The target is a bacterial RNA-binding S4 domain-containing protein.

Target sequence: MSEPTDVPIRDDSIRLGQFLKLANLVESGAEAKPVIAAGEVRVNGETELRRGRQLREGDVVELGGQATRVTKGEGEIDVPW

Starting nanobody, numbered sequentially along the chain: QVQLQESGGGLVQAGGSLRLSCAASGTIFSIDDMGWYRQAPGKEREFVATILKSGKAFYADSVKGRFTISRDNAKNTVYLQMNSLKPEDTAVYYCAVDPYEDDDDDYWGQGTQVTVSS

Predicted starting complex, target first:
């Protein structure tokens, strides 16, 4: 696993199950719960079994050989009027 | 509101088999996943297996190859076929379902005792 892809969130935190859907690590929200429960998801290198685990900026989530990092949603661009 | 009715637990000798059933009932709804967890005395509840509406199944490593989960979507019923049972499978087995429109809370059954004697 080389470098995680950054995924911005709007709030200060996000639940793990919601993040898997936001980051497209699962095809539907229905898959988020069982992949977590089965121990297939890692947060910061450790297996996480709770889909309600709160993730914050800097946390790294791994599933299926893909790694993503939670970033603060700073995607707004300075807009000239 | 969802109601869960579990059955099939009991006492069995090591190497034996049991089949658990859990029927979900209530007002009209669609259930996304149905599954089983277990809790042995003095331990935290642990995941056993779940099956999605699509039929895709997930298993804990400790039960792969020995347990098979299946579901009957028309009856909103999930089954757990437990083969080659070991004493370490002794636990209360809980049925859990995730309602169609909300993925925050699971509904849980009262649990059924499975005891595997050596």
């Amino acid at each position: 696993m080389s470098e995680p892809t950054d995924v911005p969130i709007r709030d200060d935190s996000i639940r793990l199950g919601q993040f898997l859907k936001l980051a497209n690590l699962v095809e539907s929200g229905a898959e988020a719960k069982p992949v977590i429960a089965a121990g297939e998801v890692r947060v910061n290198g450790e297996t996480e079994l709770r889909r309600g685990r709160q993730l914050r900026e800097g946390d790294v989530v791994e599933l299926g050989g893909q790694a993503t990092r939670v970033t603060k949603g700073e995607g707004e661009i300075d807009v000239p009027w | 509101q969802v109601q869960l009715q579990e059955s099939g637990g009991g006492l069995v000798q090591a190497g034996g088999s049991l089949r658990l059933s859990c029927a979900a009932s209530g007002t009209i709804f669609s259930i996304d996943d149905m599954g089983w967890y277990r809790q042995a005395p003095g331990k935290e509840r642990e995941f056993v297996a779940t099956i999605l509406k699509s039929g895709k199944a997930f298993y804990a490593d400790s039960v792969k190859g020995r347990f098979t989960i299946s579901r009957d979507n028309a009856k909103n019923t999930v089954y757990l076929q437990m083969n080659s049972l070991k004493p370490e499978d002794t636990a209360v087995y809980y049925c859990a379902v995730d309602p169609y429109e909300d993925d925050d809370d699971d509904y849980w059954g009262q649990g059924t005792q499975v005891t595997v004697s050596s």

All structures and binding outcomes here are computed, not measured.

## Variant 1

The nanobody first receives p.Phe58Leu/p.Asp105Met, in CDR2 and CDR3. The starting design, our parent sequence for now, has no reliable pose, so neither old residue has known contacts. Is this variant predicted to bind more strongly?

No, more weakly. Its placement is just as uncertain, leaving no contacts to explain the decline, and the parent stays.

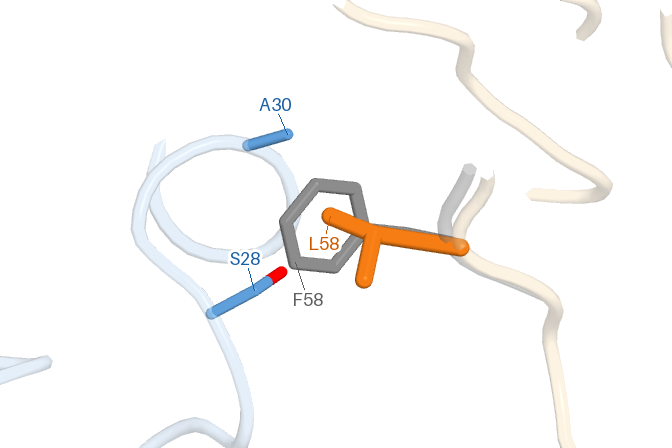
The nanobody's p.Phe58Leu near target Ser28 and Ala30, with the old binder laid onto the new pose, the old side chain gray, the new one orange and the target blue. Each close-up shows one of several predicted models, with close polar atoms joined by dashes; the text counts only contacts that most of the models share.

## Variant 2

Next, p.Leu52Val/p.Asp98Ala shortens a CDR2 side chain and removes a CDR3 charge, again with no known contacts. Could this cost the binder some of its grip?

Yes, the predicted grip loosens. No trustworthy pose emerges to show why, and both mutations are dropped.

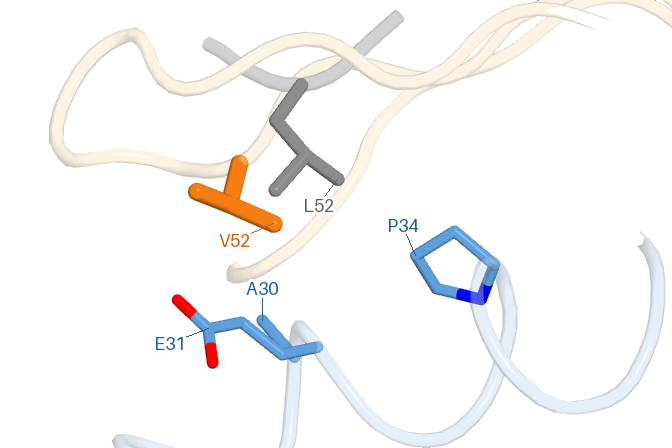
The nanobody's p.Leu52Val beside target Ala30, Glu31 and Pro34.

## Variant 3

With p.Asp32Tyr/p.Leu52Ala/p.Asp105Glu, each CDR changes at a residue whose partners are unknown. Does this compromise recognition of the target?

Yes, modelled recognition suffers, and the pose remains unresolved. Both variants that shrink Leu52 fare worse, hinting that its bulk is useful, although neither changes it alone. The starting design remains the parent.

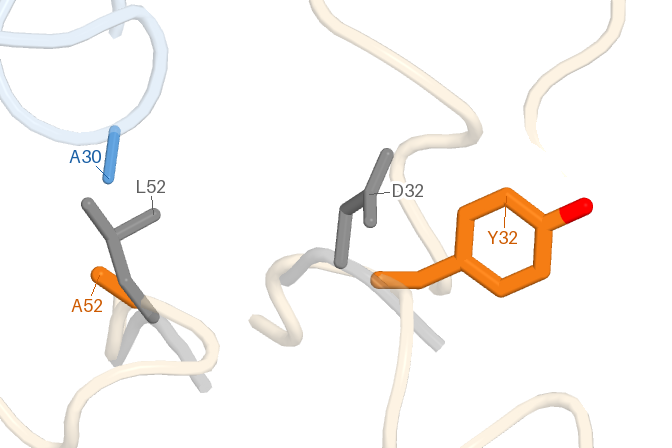
The nanobody's p.Leu52Ala and p.Asp32Tyr with target Ala30, the old binder laid onto the new pose.

## Variant 4

In p.Asp33Glu/p.Asp103Glu/p.Asp106Tyr, acids in CDR1 and CDR3 grow longer and another in CDR3 becomes aromatic. None of these aspartates has an established contact. Is this an upgrade?

Yes, a large predicted upgrade, and a credible pose appears. The nanobody's Glu33 rests on the target's helical Pro34, and its Tyr106 lies against target Lys33. Glu103 forms a salt bridge with target Arg15, packs against Gln18 and makes a backbone hydrogen bond to Arg51.

Glutamate's extra reach may suit this basic surface, while a tyrosine ring can cover lysine's hydrocarbon stem. The mutations share the credit, and this becomes the parent sequence.

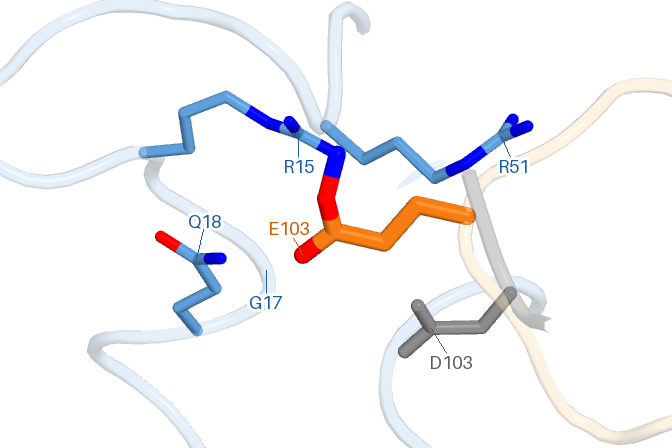
The nanobody's p.Asp103Glu among target Arg15, Gly17, Gln18 and Arg51.

## Variant 5

The pair p.Asp98Gly/p.Asp104Tyr removes acids from CDR3. Asp98 packs against target Lys33 and forms a salt bridge with it, while Asp104 makes backbone hydrogen bonds to Lys33 and Arg51. Does this reduce binding?

Yes, predicted binding falls. Gly98 makes no lasting contact, and Tyr104 only grazes the old partners. The nanobody's Thr50 settles against target Pro34, but Glu101 lets go of target Ala30 and Asp102 loses its backbone bond to Lys33. The disturbance seems to spread along the loop, and the parent is kept.

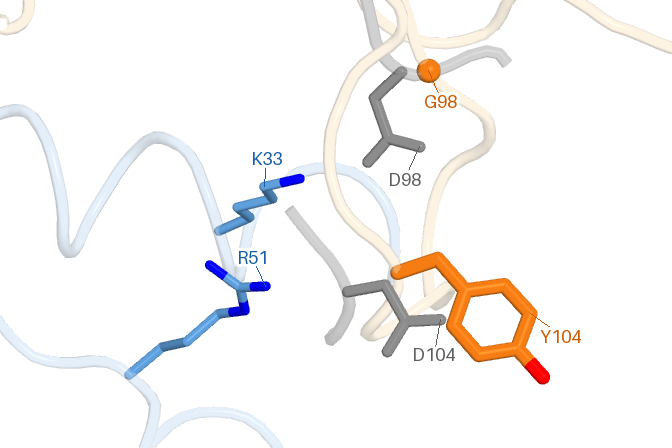
The nanobody's p.Asp104Tyr and p.Asp98Gly with target Lys33 and Arg51.

## Variant 6

Now consider p.Glu33Val/p.Tyr59Arg/p.Asp98Pro. The nanobody's Glu33 packs against target Pro34, Tyr59 in CDR2 brushes Ala38, and Asp98 pairs with Lys33. Would you call this beneficial, detrimental or neutral?

Strongly detrimental in the prediction, with no dependable pose left. Valine and proline offer target Lys33 no polar side chain, and proline may also distort CDR3. The causes cannot be separated, and none of the mutations is kept.

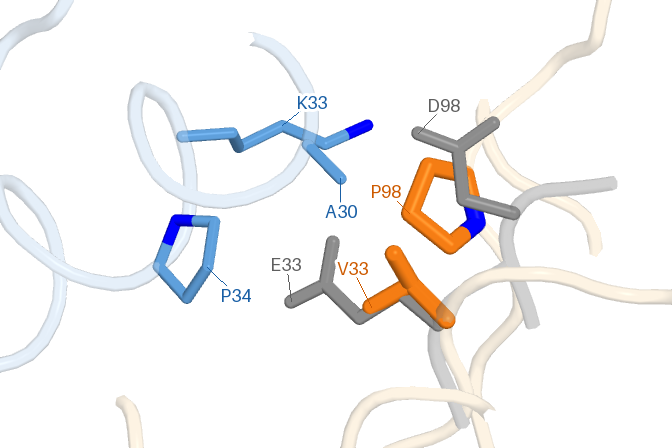
The nanobody's p.Glu33Val and p.Asp98Pro, laid onto the parent's pose, near target Ala30, Lys33 and Pro34.

## Variant 7

In p.Lys53Ser/p.Gly55Leu/p.Asp98Ser, the CDR2 residues Lys53 and Gly55 have no steady partners, whereas Asp98 holds its salt bridge to target Lys33. Is this variant expected to bind more strongly than the parent?

Yes, more strongly. Ser53 and Leu55 make no stable contact, but Ser98 hydrogen-bonds to target Lys33. That lysine also gains a salt bridge from the nanobody's Glu33 and a backbone bond from Glu103, while Glu101 pairs with target Lys21. Asp102 and Asp104 lose backbone bonds to Lys33 and Arg51, respectively.

A small polar serine may let the surrounding acids settle better, though the CDR2 mutations could contribute too. All three enter the parent sequence.

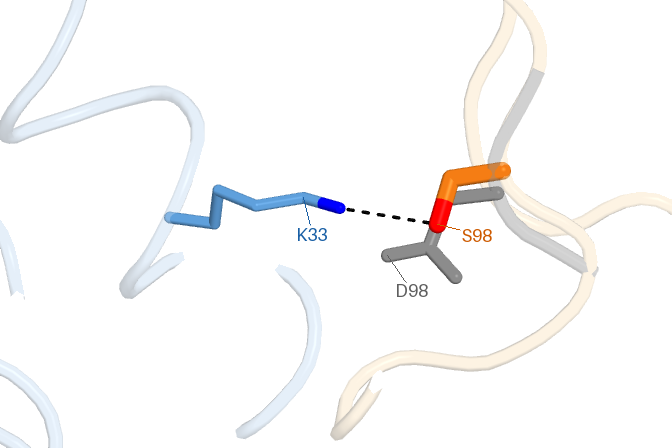
The nanobody's p.Asp98Ser next to target Lys33.

## Variant 8

The set p.Glu33Trp/p.Ser98Gly/p.Glu101Ile alters well-connected residues. The nanobody's Glu33 and Ser98 both engage target Lys33, and Glu33 also touches Pro34. Glu101 pairs with target Lys21, packs against Gly29 and Ala30, and hydrogen-bonds to Ala30's backbone and, through a backbone bond, to Arg51. Could the binder lose some grip?

Yes, the computed grip loosens greatly, and the pose becomes uncertain. None of the replacements can form a salt bridge, which probably leaves the target lysines poorly matched. The parent stands.

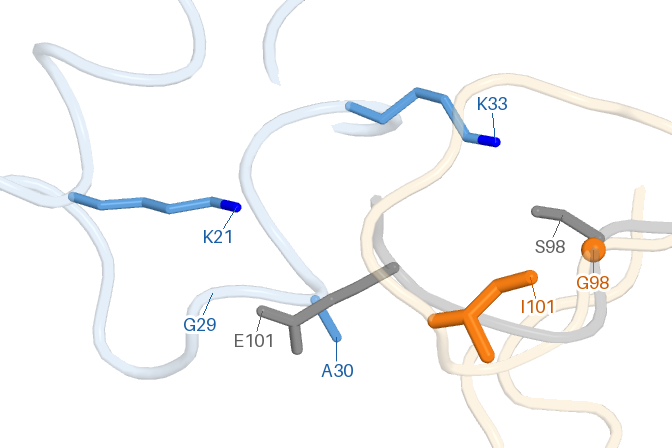
The nanobody's p.Glu101Ile and p.Ser98Gly, laid onto the parent's pose, near target Lys21, Gly29, Ala30 and Lys33.

## Variant 9

With p.Ser98Gly/p.Glu101Asp, the serine bonded to target Lys33 goes, while the acid that reaches Lys21 and Ala30 keeps its charge but shortens. Is recognition compromised?

Yes, severely in the prediction, and no reliable pose survives. Aspartate may be too short to span glutamate's contacts, but Gly98 could explain the loss by itself. Neither is adopted.

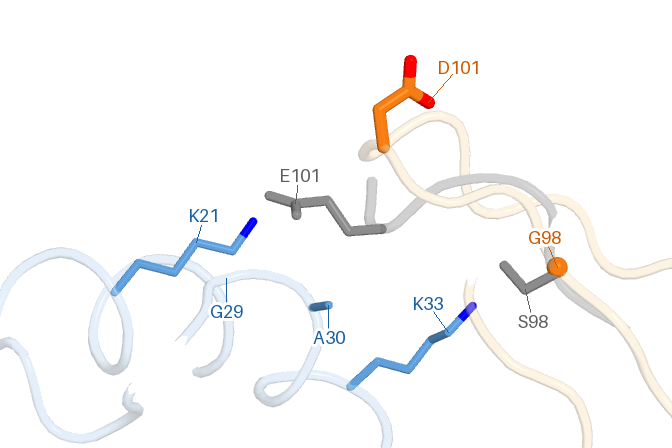
The nanobody's p.Glu101Asp and p.Ser98Gly, laid onto the parent's pose, near target Lys21, Gly29, Ala30 and Lys33.

## Variant 10

The mutations p.Phe58Met/p.Tyr106Val replace aromatic rings. Phe58 covers the target's helical Glu31, Pro34 and Val35, and Tyr106 leans on Lys33. Is this an upgrade?

No, a steep predicted downgrade, without a convincing pose. Flexible methionine and short valine presumably cannot reproduce the broad packing of a ring, so the parent keeps both aromatics.

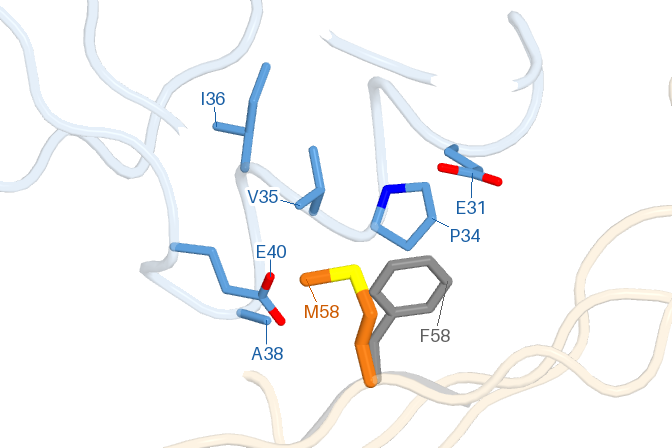
The nanobody's p.Phe58Met, laid onto the parent's pose, near target Glu31, Pro34, Val35 and Ala38.

## Variant 11

Take p.Lys56Leu/p.Tyr59Phe/p.Tyr106Lys. Lys56 in CDR2 packs against target Glu31 and forms a salt bridge with it, Tyr59 skims Ala38, and Tyr106 rests on Lys33. Does this reduce binding?

Yes, predicted binding drops sharply, and the nanobody can no longer be placed with confidence. Leucine cannot pair with target Glu31, and Lys106 would bring a like charge toward target Lys33. Either could be costly, and the variant is set aside.

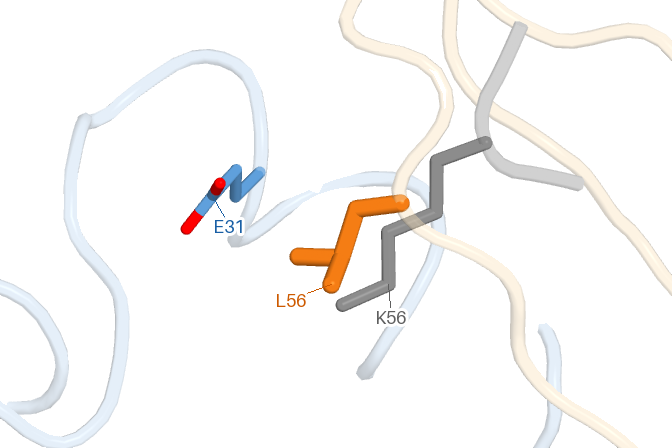
The nanobody's p.Lys56Leu beside target Glu31.

## Variant 12

Within CDR3, p.Ser98Glu/p.Asp102Gln/p.Tyr106Arg rearranges the charges. Ser98 and Tyr106 contact target Lys33, and Asp102 forms a salt bridge with Lys21. Is the effect beneficial, detrimental or neutral?

Highly detrimental, as modelled, with no secure pose. Glu98 might seem a natural partner for lysine, but it could crowd the site. Meanwhile, Gln102 gives up a charge and Arg106 may repel target Lys33. The parent is unchanged.

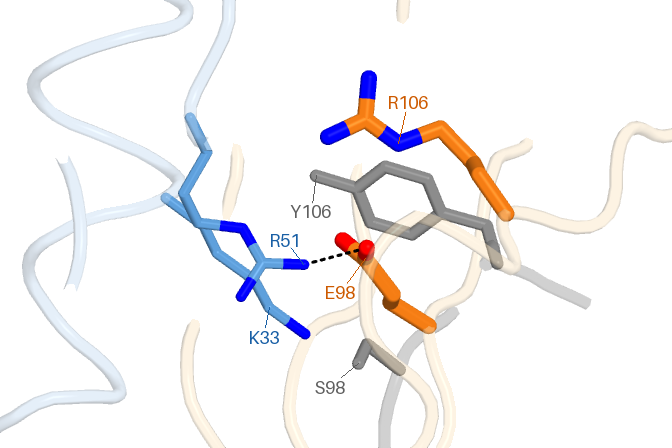
The nanobody's p.Ser98Glu and p.Tyr106Arg with target Lys33 and Arg51.

## Variant 13

In p.Ser98Gly/p.Asp102Tyr, the nanobody changes its hydrogen-bond partner for target Lys33 and a salt-bridge partner for Lys21. Is this predicted to be a stronger binder?

No, a much weaker one, whose pose is unclear, so it is discarded. Both variants that neutralize Asp102 do badly, suggesting its charge matters. Yet every variant containing Gly98 also does worse, so the blame remains open.

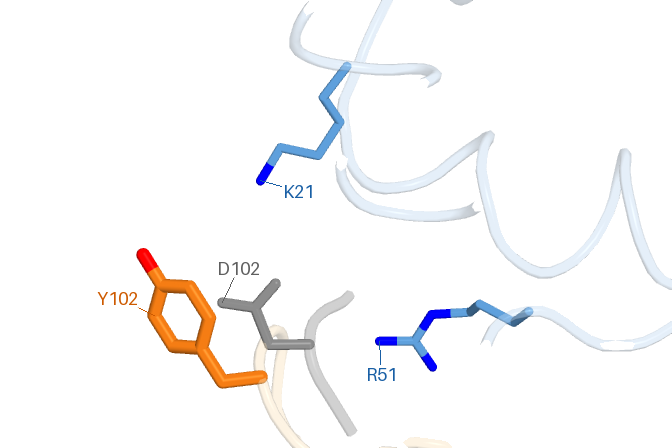
The nanobody's p.Asp102Tyr near target Lys21 and Arg51.

## Variant 14

The neighbouring mutations p.Pro99Phe/p.Tyr100Asp replace CDR3 residues that have no consistent contact with the target. Could they cost some grip?

No, the predicted grip tightens. Phe99 finds no steady partner and Asp100 only brushes target Lys33, so direct contacts explain little. Removing proline may relax the loop, or another acid may complement the basic surface. Both mutations join the parent sequence.

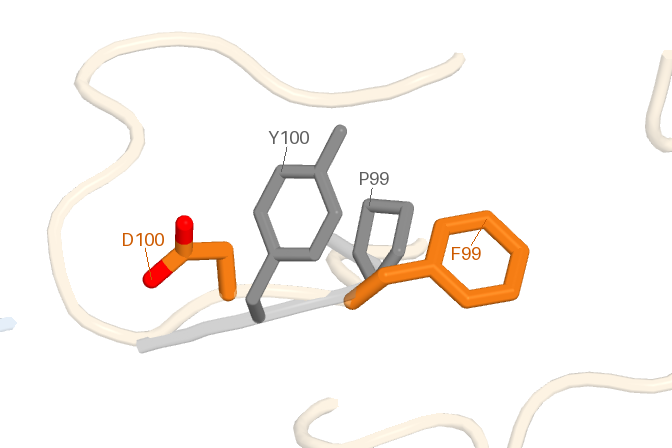
The nanobody's p.Tyr100Asp and p.Pro99Phe, with no target residue close enough to be drawn.

## Variant 15

The changes in p.Thr50Gly/p.Phe58Met/p.Tyr59Arg all fall in CDR2. Thr50 lightly touches target Pro34, Phe58 packs against Glu31, Pro34 and Val35, and Tyr59 grazes Ala38. Does recognition suffer?

Yes, predicted recognition is badly compromised. Gly50 has no stable contact, Arg59 still grazes target Ala38, and Met58 keeps Pro34 and Val35 but misses Glu31. The nanobody's Glu33 also loses its salt bridge to target Lys33. Thinner packing along the helix is a plausible cause, and the parent is retained.

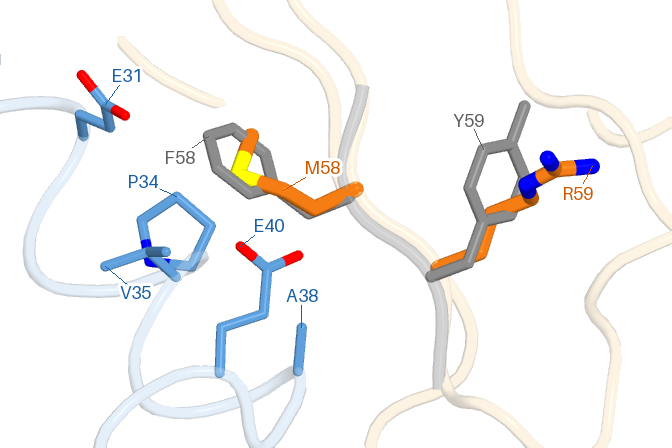
The nanobody's p.Phe58Met and p.Tyr59Arg with target Glu31, Pro34, Val35, Ala38 and Glu40.

## Variant 16

With p.Phe58Leu/p.Glu103Gln, the ring on target Glu31, Pro34 and Val35 becomes aliphatic. Glu103, which makes backbone hydrogen bonds to target Lys33 and Arg51, loses its charge. Is this an upgrade?

No, a major predicted downgrade, with no trustworthy pose, and the parent stays. Glutamine could in principle preserve backbone bonds, which casts suspicion on Leu58, though the lost charge may also matter. Every variant replacing Phe58 fares worse, but always alongside other mutations.

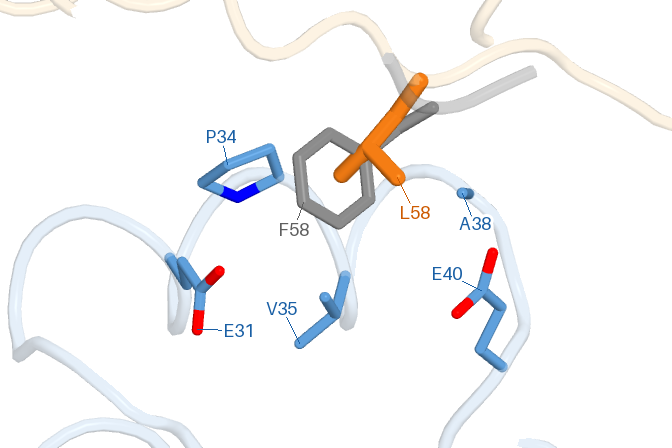
The nanobody's p.Phe58Leu with target Glu31, Pro34, Val35, Ala38 and Glu40.

## What the target wants

The best design is variant 14, which carries the mutations of variants 4 and 7 as well as its own. It is predicted to bind far better than the start, with moderate confidence in the interface.

Final sequence: QVQLQESGGGLVQAGGSLRLSCAASGTIFSIDEMGWYRQAPGKEREFVATILSSLKAFYADSVKGRFTISRDNAKNTVYLQMNSLKPEDTAVYYCAVSFDEDEDDYYWGQGTQVTVSS

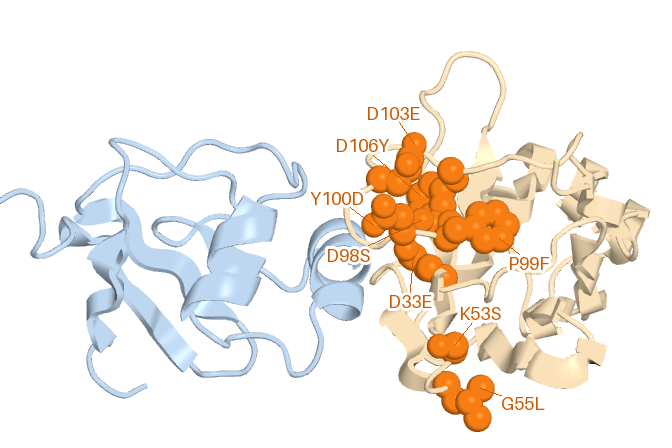
The whole final complex, with the target pale blue, the nanobody pale orange and side chains that differ from the start as orange spheres.

The predictions favor an acidic CDR3 facing the target's basic residues. The nanobody's Glu101 and Asp102 pair with target Lys21, Asp104 pairs with Arg15 and Arg51, and Glu103 adds backbone bonds to Lys33 and Arg51. Target Lys33 appears best served by a combination: an acid at nanobody position 33, a small polar serine at 98 and an aromatic ring at 106.

Along the target's helical face, the predictions favor substantial hydrophobic side chains. The nanobody's Phe58 covers Glu31, Pro34 and Val35, Leu52 meets Ala30 and Glu31, and framework Phe47 rests on Ala37 and Ala38. Lys56 supplies a positive partner for target Glu31.

Since no mutation is tested alone, these preferences remain inferences. On that footing, the predictions argue against neutralizing the contacting acids, putting glycine or proline at 98, placing a positive charge at 106, or giving up the ring at 58.